# Fitting a nanobody to the charged helices of DnaJ

How does a protein grip a surface where oily and charged groups sit side by side? At this site on the molecular chaperone DnaJ, the acidic Glu38, Glu41, Asp48 and Asp76 share space with the basic Arg54 and the hydrophobic Leu42, Leu61 and Ile73. Covering a hydrophobic side chain is generally favorable, but covering a charge strips away water, and something has to take that water's place.

The target sequence is: MRSEIFRERVAKDPHNTLFRYSLGQALFDEKAYADAQEHLELCVNSRDDWMMPRILLGKVLLETGDTAAAKPILEDALQLAVVQHHDDPAAELRSILEDLN

The starting binder is a 118-residue nanobody: EVQLVESGGRLVRTGGSLRLSCAASGSSISTYNVGWFRQAPGKEREVVALILRSYGTTWHADFVKGRFTISRDNAKNTVYLQMNSLKPEDTAVYYCAAKYSGSVKRYWGQGTQVTVSS

A model of the two together, with the target as the first chain:
């Protein structure tokens, strides 16, 4: 599995948040949401301005039924998308957030 | 609402060691993702180390690798930062901060000054 490759890279370089994000993304794609959440939370907490792990963490929380926790994280991701001029992610996030109302 | 009080900052020599404490009140620290941050004069605040609420997974920034260790004692409602092999560039105000999962806001302590002399 792709996640095994990134798990090995994270083990060799545990401070590298890019490898950890890749692990979280692979775990998300594999539907291993509890594992993905742990790594994505680490990424989110390592940088206040990192949009992508916030999007994925919000999606993980939606998949595990925790809509109340997901909503503020997705709102934070939307603010980052707007400020950082990521138009396609901003459009997706707006659509997701409207569906949660 | 959690309140955080850092302590343990002081003047130490290069190569020395120091342990910082972040005592929490008002809520259990185990329900938060907790981090140590630092801010040197004229610089932006930067994350030093994190401990997650779930399994207590830890992470440390590359610039402190092998030298600093974050830990948590739930019985004392306290998070620690063990700082070894200190360098002058570690001189900063150190803050702990707590963030509940699903929150966009961190709760910050007041900071504790660490000064590393040559």

Nothing here is measured in a lab: the structures are computed, and each outcome is judged from the predicted interface. Numbering runs sequentially along each chain and follows no antibody scheme. Every replacement is in the binder, whose binding loops are CDR1, CDR2 and CDR3. Each mutant is compared with the parent sequence, meaning the best design up to that point.

## CDR2 against the target's His15 and Leu42

Is p.Leu50Ala + p.Trp59Pro a gain or a loss for binding? A large predicted loss. In the parent sequence, binder Leu50 rests against target Asn45 and Ser46, while binder Trp59 covers target His15, Thr17 and Leu42 and hydrogen-bonds to the His15 backbone. The mutant cannot be placed reliably on the target. Both replacements remove hydrophobic surface, and proline may also distort the backbone.

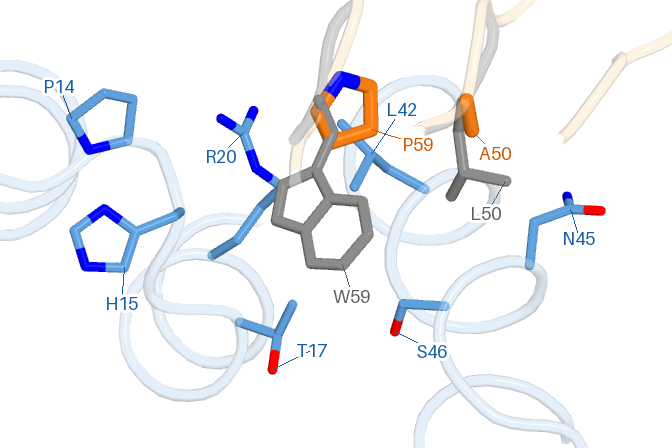
p.Leu50Ala + p.Trp59Pro overlaid on the parent pose near target His15, Leu42 and Asn45, with old side chains gray, new ones orange and target residues blue. Throughout, dashed lines are the polar contacts of just the one model drawn; some don't hold up in repeat predictions, and the text doesn't count them.

Does the nanobody bind better with p.Trp59Leu + p.Gly102Met? No, it is predicted to bind far worse, and its position becomes uncertain. Leucine keeps position 59 hydrophobic but lacks tryptophan's broad ring and hydrogen-bond donor. In CDR3, Gly102 only grazes target Ala69, Pro72 and Ile73, and methionine adds bulk there. Either change could be responsible.

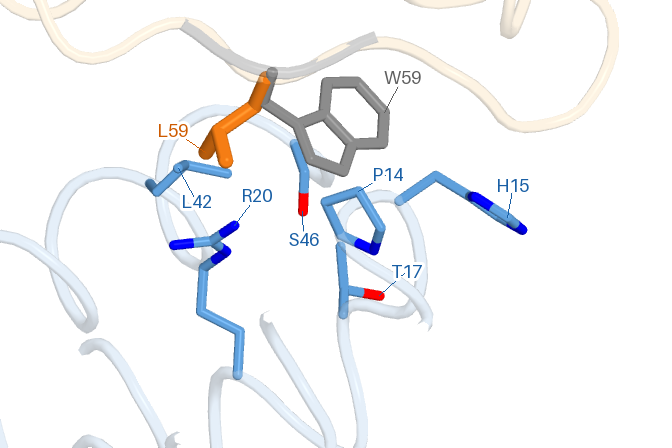
p.Trp59Leu overlaid on the parent pose beside target His15, Thr17 and Leu42.

## CDR3 and the leucines of CDR2

What does p.Lys99Arg + p.Ser101Lys do to affinity? It raises predicted affinity greatly, and this mutant becomes the parent sequence. Binder Lys99 sits near the like charge of target Arg54. Arginine does too, but adds a hydrogen bond to target Asn45 and a salt bridge, a pairing of opposite charges, with Asp48. Position 101 trades a hydrogen bond to target Glu41 for a salt bridge with Asp66. Glu41 meanwhile gains a hydrogen bond from binder Asn33 and a salt bridge with binder Arg53, so the benefit may be spread across all three loops.

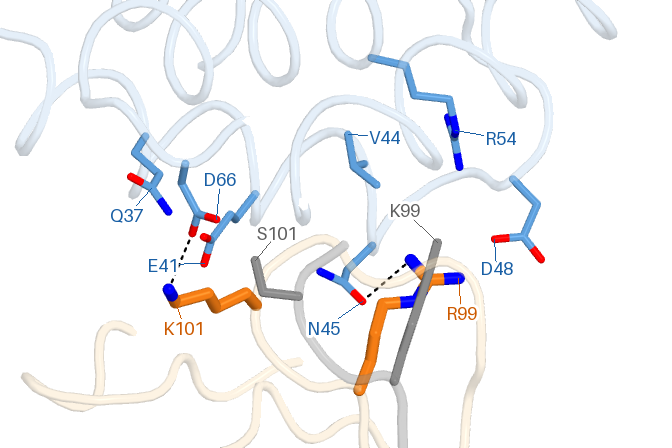
p.Lys99Arg + p.Ser101Lys with target Glu41, Asn45, Asp48, Arg54 and Asp66.

What is the net effect of p.Val104Tyr + p.Arg106Tyr? A large loss in modelled binding, with no dependable arrangement of the two chains. Binder Val104 lies against target Pro72 and Asp76, and binder Arg106 bonds to the target's Asn45 backbone while pairing with Asp48. Tyrosine cannot supply that positive charge, though the larger ring at 104 may also matter.

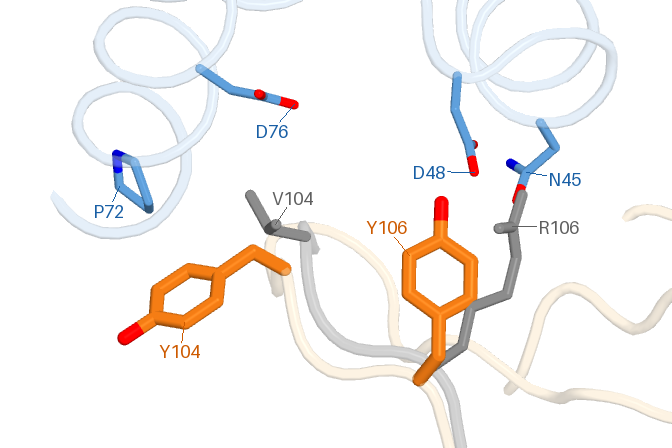
p.Val104Tyr + p.Arg106Tyr overlaid on the parent pose near target Asn45, Asp48, Pro72 and Asp76.

Would you call p.Leu52Tyr + p.Val104Ile a gain or a loss? The prediction is a heavy loss. Binder Leu52 nestles against target Glu38 and Leu42, where a tyrosine ring may not fit. Isoleucine at 104 is chemically the milder change, but the pair is tested together and gives no trustworthy structure to separate them.

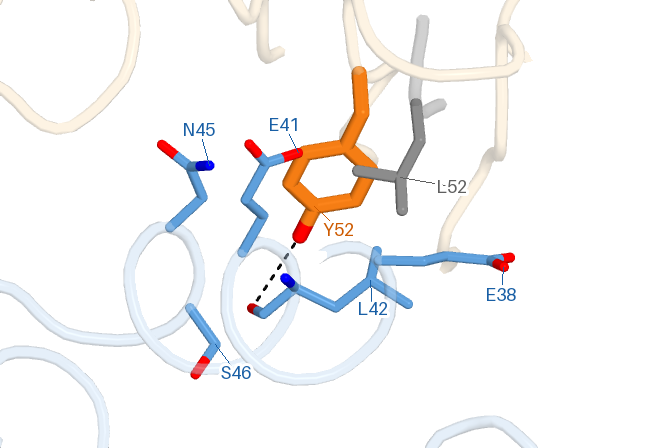
p.Leu52Tyr beside target Glu38, Glu41 and Leu42.

Is binding better with p.Leu50Tyr + p.Gly102Asp? No, it is computed to be far worse, and the docking is unreliable. Tyrosine could crowd the spot where binder Leu50 meets target Asn45 and Ser46. Aspartate introduces a charge where binder Gly102 just brushes target Glu41, Leu57 and Ile73.

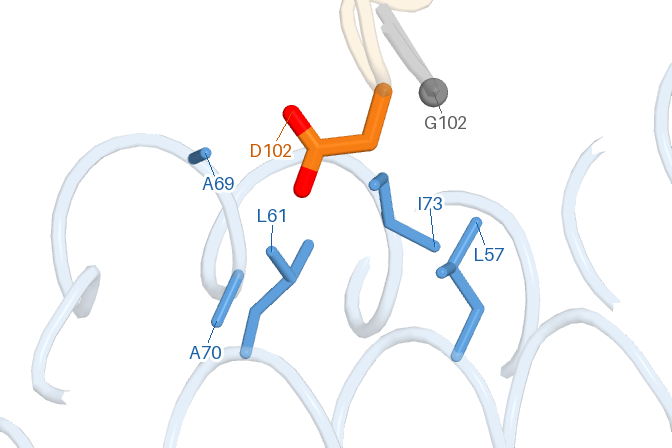
p.Gly102Asp overlaid on the parent pose near target Leu57, Leu61 and Ile73.

How does affinity respond to p.Arg99Ser + p.Gly102Asp? It rises in the prediction, and both replacements are carried forward. Binder Ser99 keeps the hydrogen bond to target Asn45, giving up the Asp48 salt bridge but also removing a positive charge from beside Arg54. Binder Asp102 and Val104 now both lean on target Ile73. Less repulsion and closer packing could each contribute. Since Asp102 is acceptable here, Tyr50 looks the likelier problem in the previous mutant, although position 99 also differs.

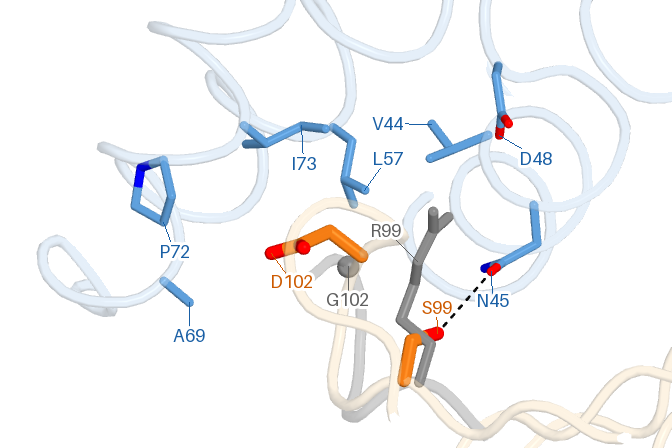
p.Arg99Ser + p.Gly102Asp with target Asn45, Asp48 and Ile73.

On balance, what comes of p.Lys101Ile + p.Val104Arg? A gain in predicted binding, giving a new parent sequence. Binder Lys101 pairs with target Asp66 and touches Ala69. Isoleucine instead lies against target Glu41 and Leu61, and its backbone hydrogen-bonds to Asn45. A branched hydrocarbon plausibly suits that leucine and the carbon stem of the glutamate.

Binder Arg104 keeps valine's contact with target Asp76 but not those with Pro72 and Ile73. Binder Asp102 gains contact with target Val44, while coming near the like charge of Asp76. A design can evidently improve without every contact improving.

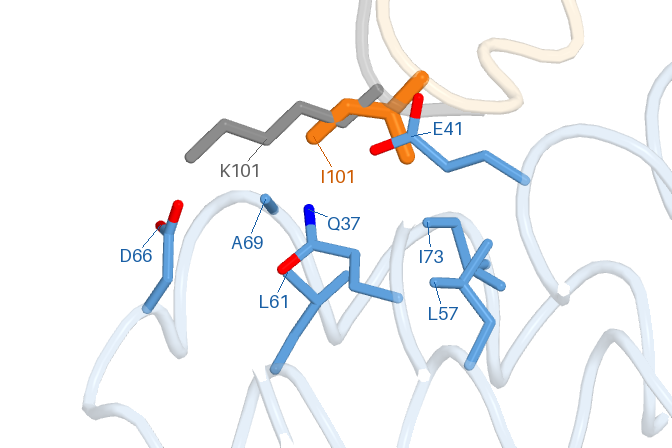
p.Lys101Ile among target Glu41, Leu61, Asp66 and Ala69.

## Around the target's Glu38, Glu41 and Asp48

Does p.Arg53Gly + p.Arg106Glu help or hurt binding? It hurts badly in the prediction, which settles on no convincing complex. Binder Arg53 and Arg106 form salt bridges with target Glu41 and Asp48, respectively. Glycine removes the first side chain and glutamate reverses the charge of the second, probably turning attraction into repulsion.

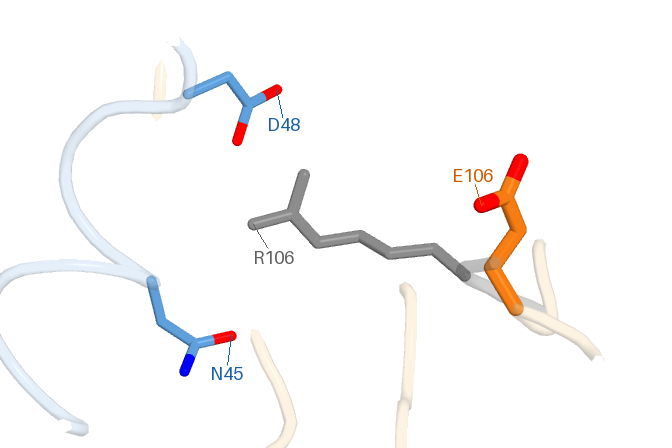
p.Arg106Glu overlaid on the parent pose beside target Asn45 and Asp48.

Does p.Asn33Arg + p.Thr57Lys make a better binder? No, predicted binding is far worse. Binder Asn33 hydrogen-bonds to target Glu41, and binder Thr57 to target Glu38. Positive charges might seem natural partners for these acids, yet no reliable binding mode emerges. The long side chains may overshoot partners that short ones already reach.

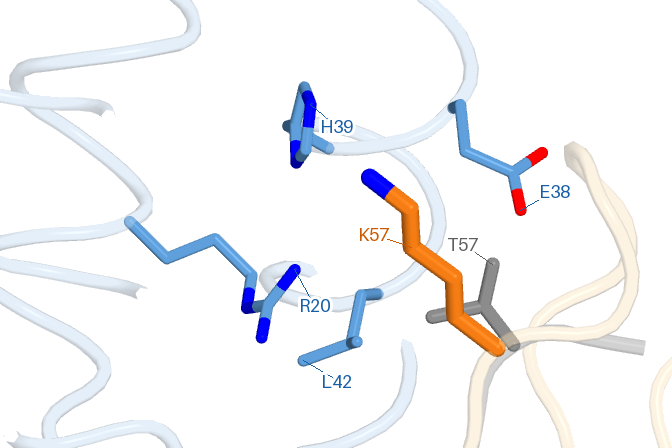
p.Thr57Lys overlaid on the parent pose near target Arg20, Glu38 and Leu42.

What happens to affinity with p.Leu52Gly + p.Ser99Lys? Computed affinity falls sharply. Gly52 scarcely reaches target Glu38 and Leu42, which leucine covers. Lys99 keeps the hydrogen bond to target Asn45. Binder Leu50 picks up target Leu42, and the backbones of binder Ser54 and Tyr55 bond to Glu38. However, the Arg53 salt bridge to target Glu41 disappears, along with the Ile101 backbone bond to target Asn45 and the Asp102 contact with target Val44. The new contacts apparently fail to repay those losses.

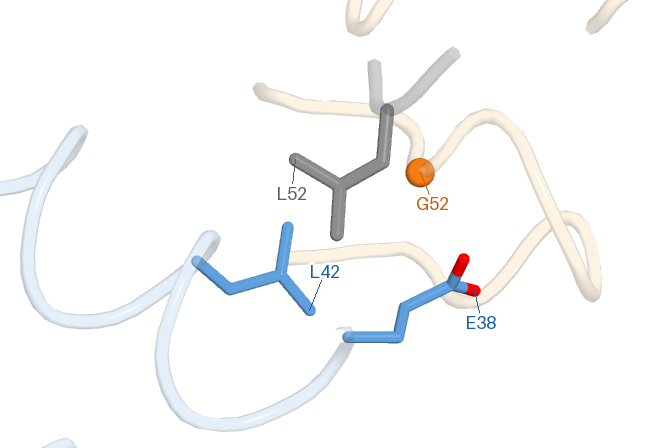
p.Leu52Gly beside target Glu38 and Leu42.

Where does p.Leu50Thr + p.Arg53Thr leave binding overall? Much weaker, by prediction, with the nanobody's placement in doubt. Threonine offers less hydrophobic surface than Leu50 to target Asn45 and Ser46, and it has neither the reach nor the charge that Arg53 brings to target Glu41. Both shortfalls may count.

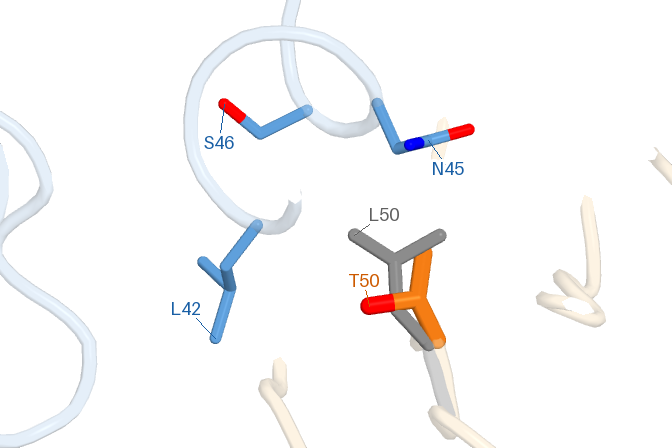
p.Leu50Thr overlaid on the parent pose near target Leu42, Asn45 and Ser46.

Should we expect a gain or a loss from p.Thr57Arg + p.Arg106Trp? A large predicted loss, without a credible pose to inspect. Binder Thr57, which bonds to target Glu38, again gives way to a long cation. Binder Arg106 again loses the charge that pairs with target Asp48. Both themes recur, but neither is isolated.

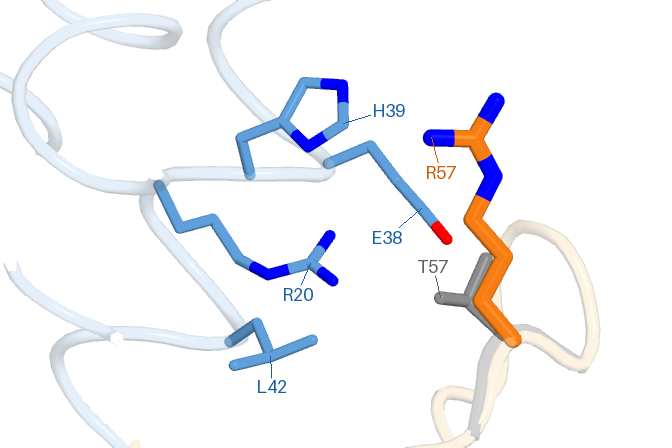
p.Thr57Arg overlaid on the parent pose near target Arg20, Glu38 and His39.

Is the target held more tightly with p.Arg53Asn + p.Ile101Asn? No, far less tightly in the model, and the geometry is unresolved. Neutral asparagine cannot reproduce the Arg53 salt bridge with target Glu41. At 101 it is near isoleucine in size but polar, presumably a poorer neighbor for target Leu61.

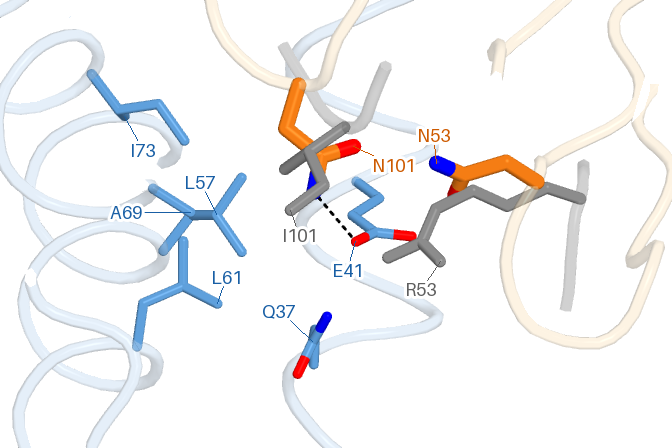
p.Arg53Asn + p.Ile101Asn with target Gln37, Glu41 and Leu61.

## CDR1 and the other loops along the helices

What does p.Asn33Tyr + p.Leu52Phe do to affinity? It greatly reduces predicted affinity. Aromatic rings replace both the small Asn33 amide at target Glu41 and the Leu52 side chain at target Glu38 and Leu42. Phenylalanine is still hydrophobic, so shape may be the issue, but the modelled complex is too uncertain to show a clash.

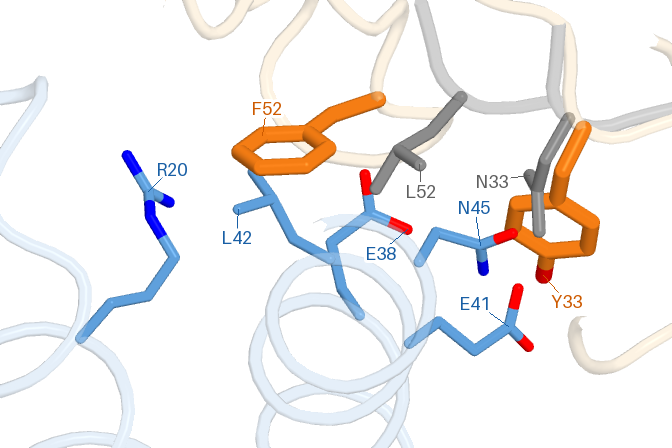
p.Asn33Tyr + p.Leu52Phe overlaid on the parent pose near target Glu38, Glu41 and Leu42.

What is the net result of p.Asn33Leu + p.Asp102Trp? A steep drop in expected binding, with no well-defined interface. Leucine resembles Asn33 in size but cannot make its hydrogen bond to target Glu41. In the parent sequence, binder Asp102 touches target Val44 and Ile73 and forms a salt bridge with Arg54. Tryptophan forfeits that charge and needs much more room.

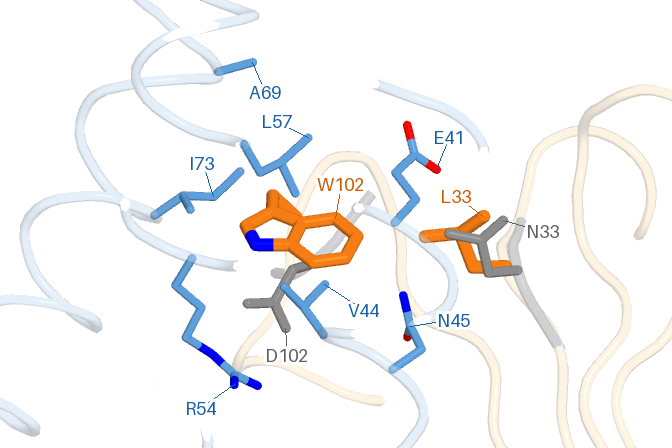
p.Asn33Leu + p.Asp102Trp overlaid on the parent pose near target Glu41, Val44, Arg54 and Ile73.

Is p.Ser54Asp + p.Arg104Lys a step up or down? A long step down in predicted binding. Binder Ser54 only skims target Glu38, so aspartate could bring two negative charges together. Lysine preserves the charge of Arg104 beside target Asp76, but not its flat tip. With no secure pose for the mutant, these modest contacts leave the size of the loss unexplained.

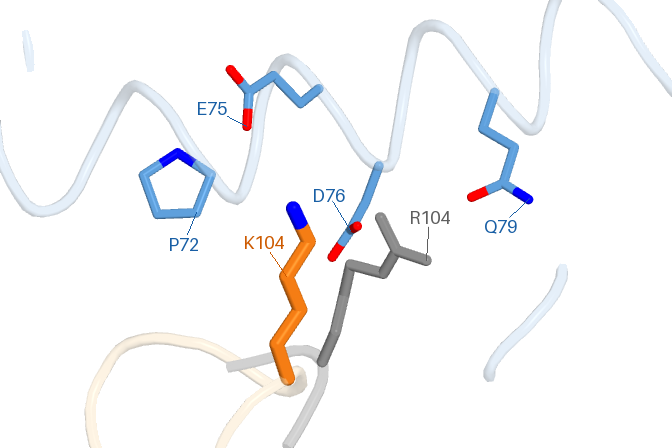
p.Arg104Lys overlaid on the parent pose near target Pro72, Asp76 and Gln79.

Does binding improve with p.Arg53His + p.Ser99Thr? No, it is predicted to be far worse. Binder His53, shorter than arginine and mostly neutral, hardly meets target Glu41, and the salt bridge is gone. Thr99 retains a hydroxyl, yet serine's hydrogen bond to target Asn45 fades to a glancing contact. Binder Asp102 also loses target Val44. Related chemistry seems insufficient when reach or orientation changes.

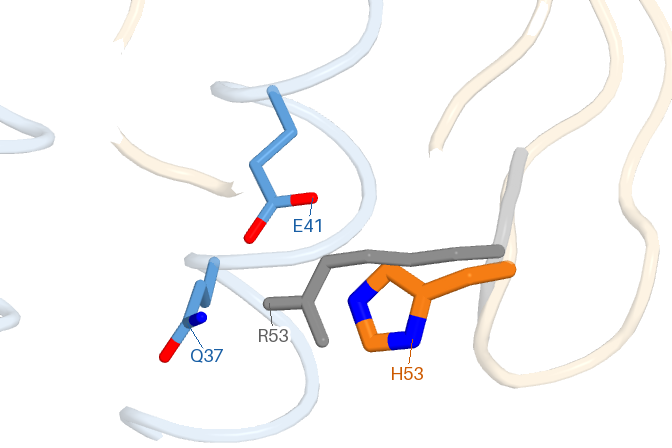
p.Arg53His beside target Gln37 and Glu41.

How does p.Asn33Thr + p.Leu50His affect affinity? It lowers modelled affinity severely and leaves the binding position unclear. Threonine may be too short to inherit the Asn33 bond to target Glu41, while histidine puts a polar ring where Leu50 fits against target Asn45 and Ser46. The parent sequence stands.

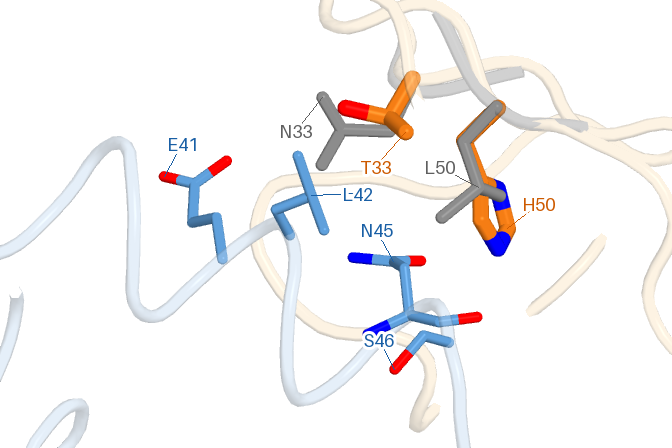
p.Asn33Thr + p.Leu50His overlaid on the parent pose near target Glu41, Asn45 and Ser46.

## The interface as a whole

The best design carries p.Lys99Ser + p.Ser101Ile + p.Gly102Asp + p.Val104Arg relative to the start, and is predicted to bind far better than it.

Its sequence is: EVQLVESGGRLVRTGGSLRLSCAASGSSISTYNVGWFRQAPGKEREVVALILRSYGTTWHADFVKGRFTISRDNAKNTVYLQMNSLKPEDTAVYYCAASYIDSRKRYWGQGTQVTVSS

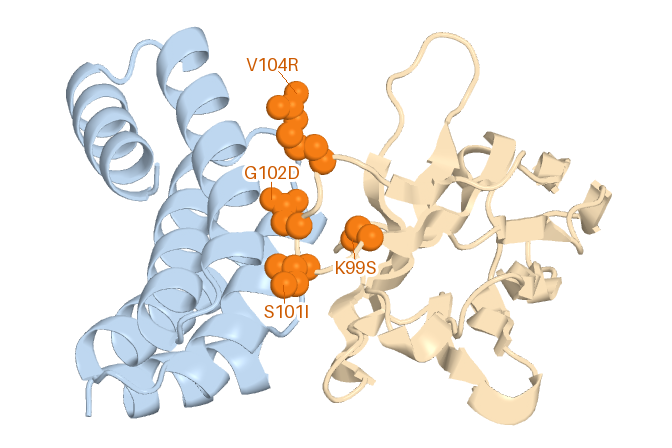
The whole final complex, with the target pale blue, the binder pale orange and side chains that differ from the start as orange spheres.

The predictions favor a hydrophobic CDR2 patch: binder Leu50 and Leu52 along the target helix from Glu38 to Ser46, and binder Trp59 across target His15, Thr17 and Leu42. Around it, they favor polar partners of the proper length. Binder Asn33 and Thr57 hydrogen-bond to target Glu41 and Glu38, while binder Arg53 and Arg106 form salt bridges with target Glu41 and Asp48.

In CDR3, the preferred combination is a small hydroxyl at 99 for target Asn45, a branched hydrophobe at 101 for target Leu61, aspartate at 102 near target Arg54 and Ile73, and arginine at 104 against target Asp76.

Because the replacements come in pairs, advice on any single position is an inference. Still, the predictions disfavor mutants that shrink the two leucines or swap them for rings, replace Trp59, remove the charge at 53 or 106, or put long cations at 33 and 57. On this acidic surface, a positive charge appears useful only where its side chain also fits.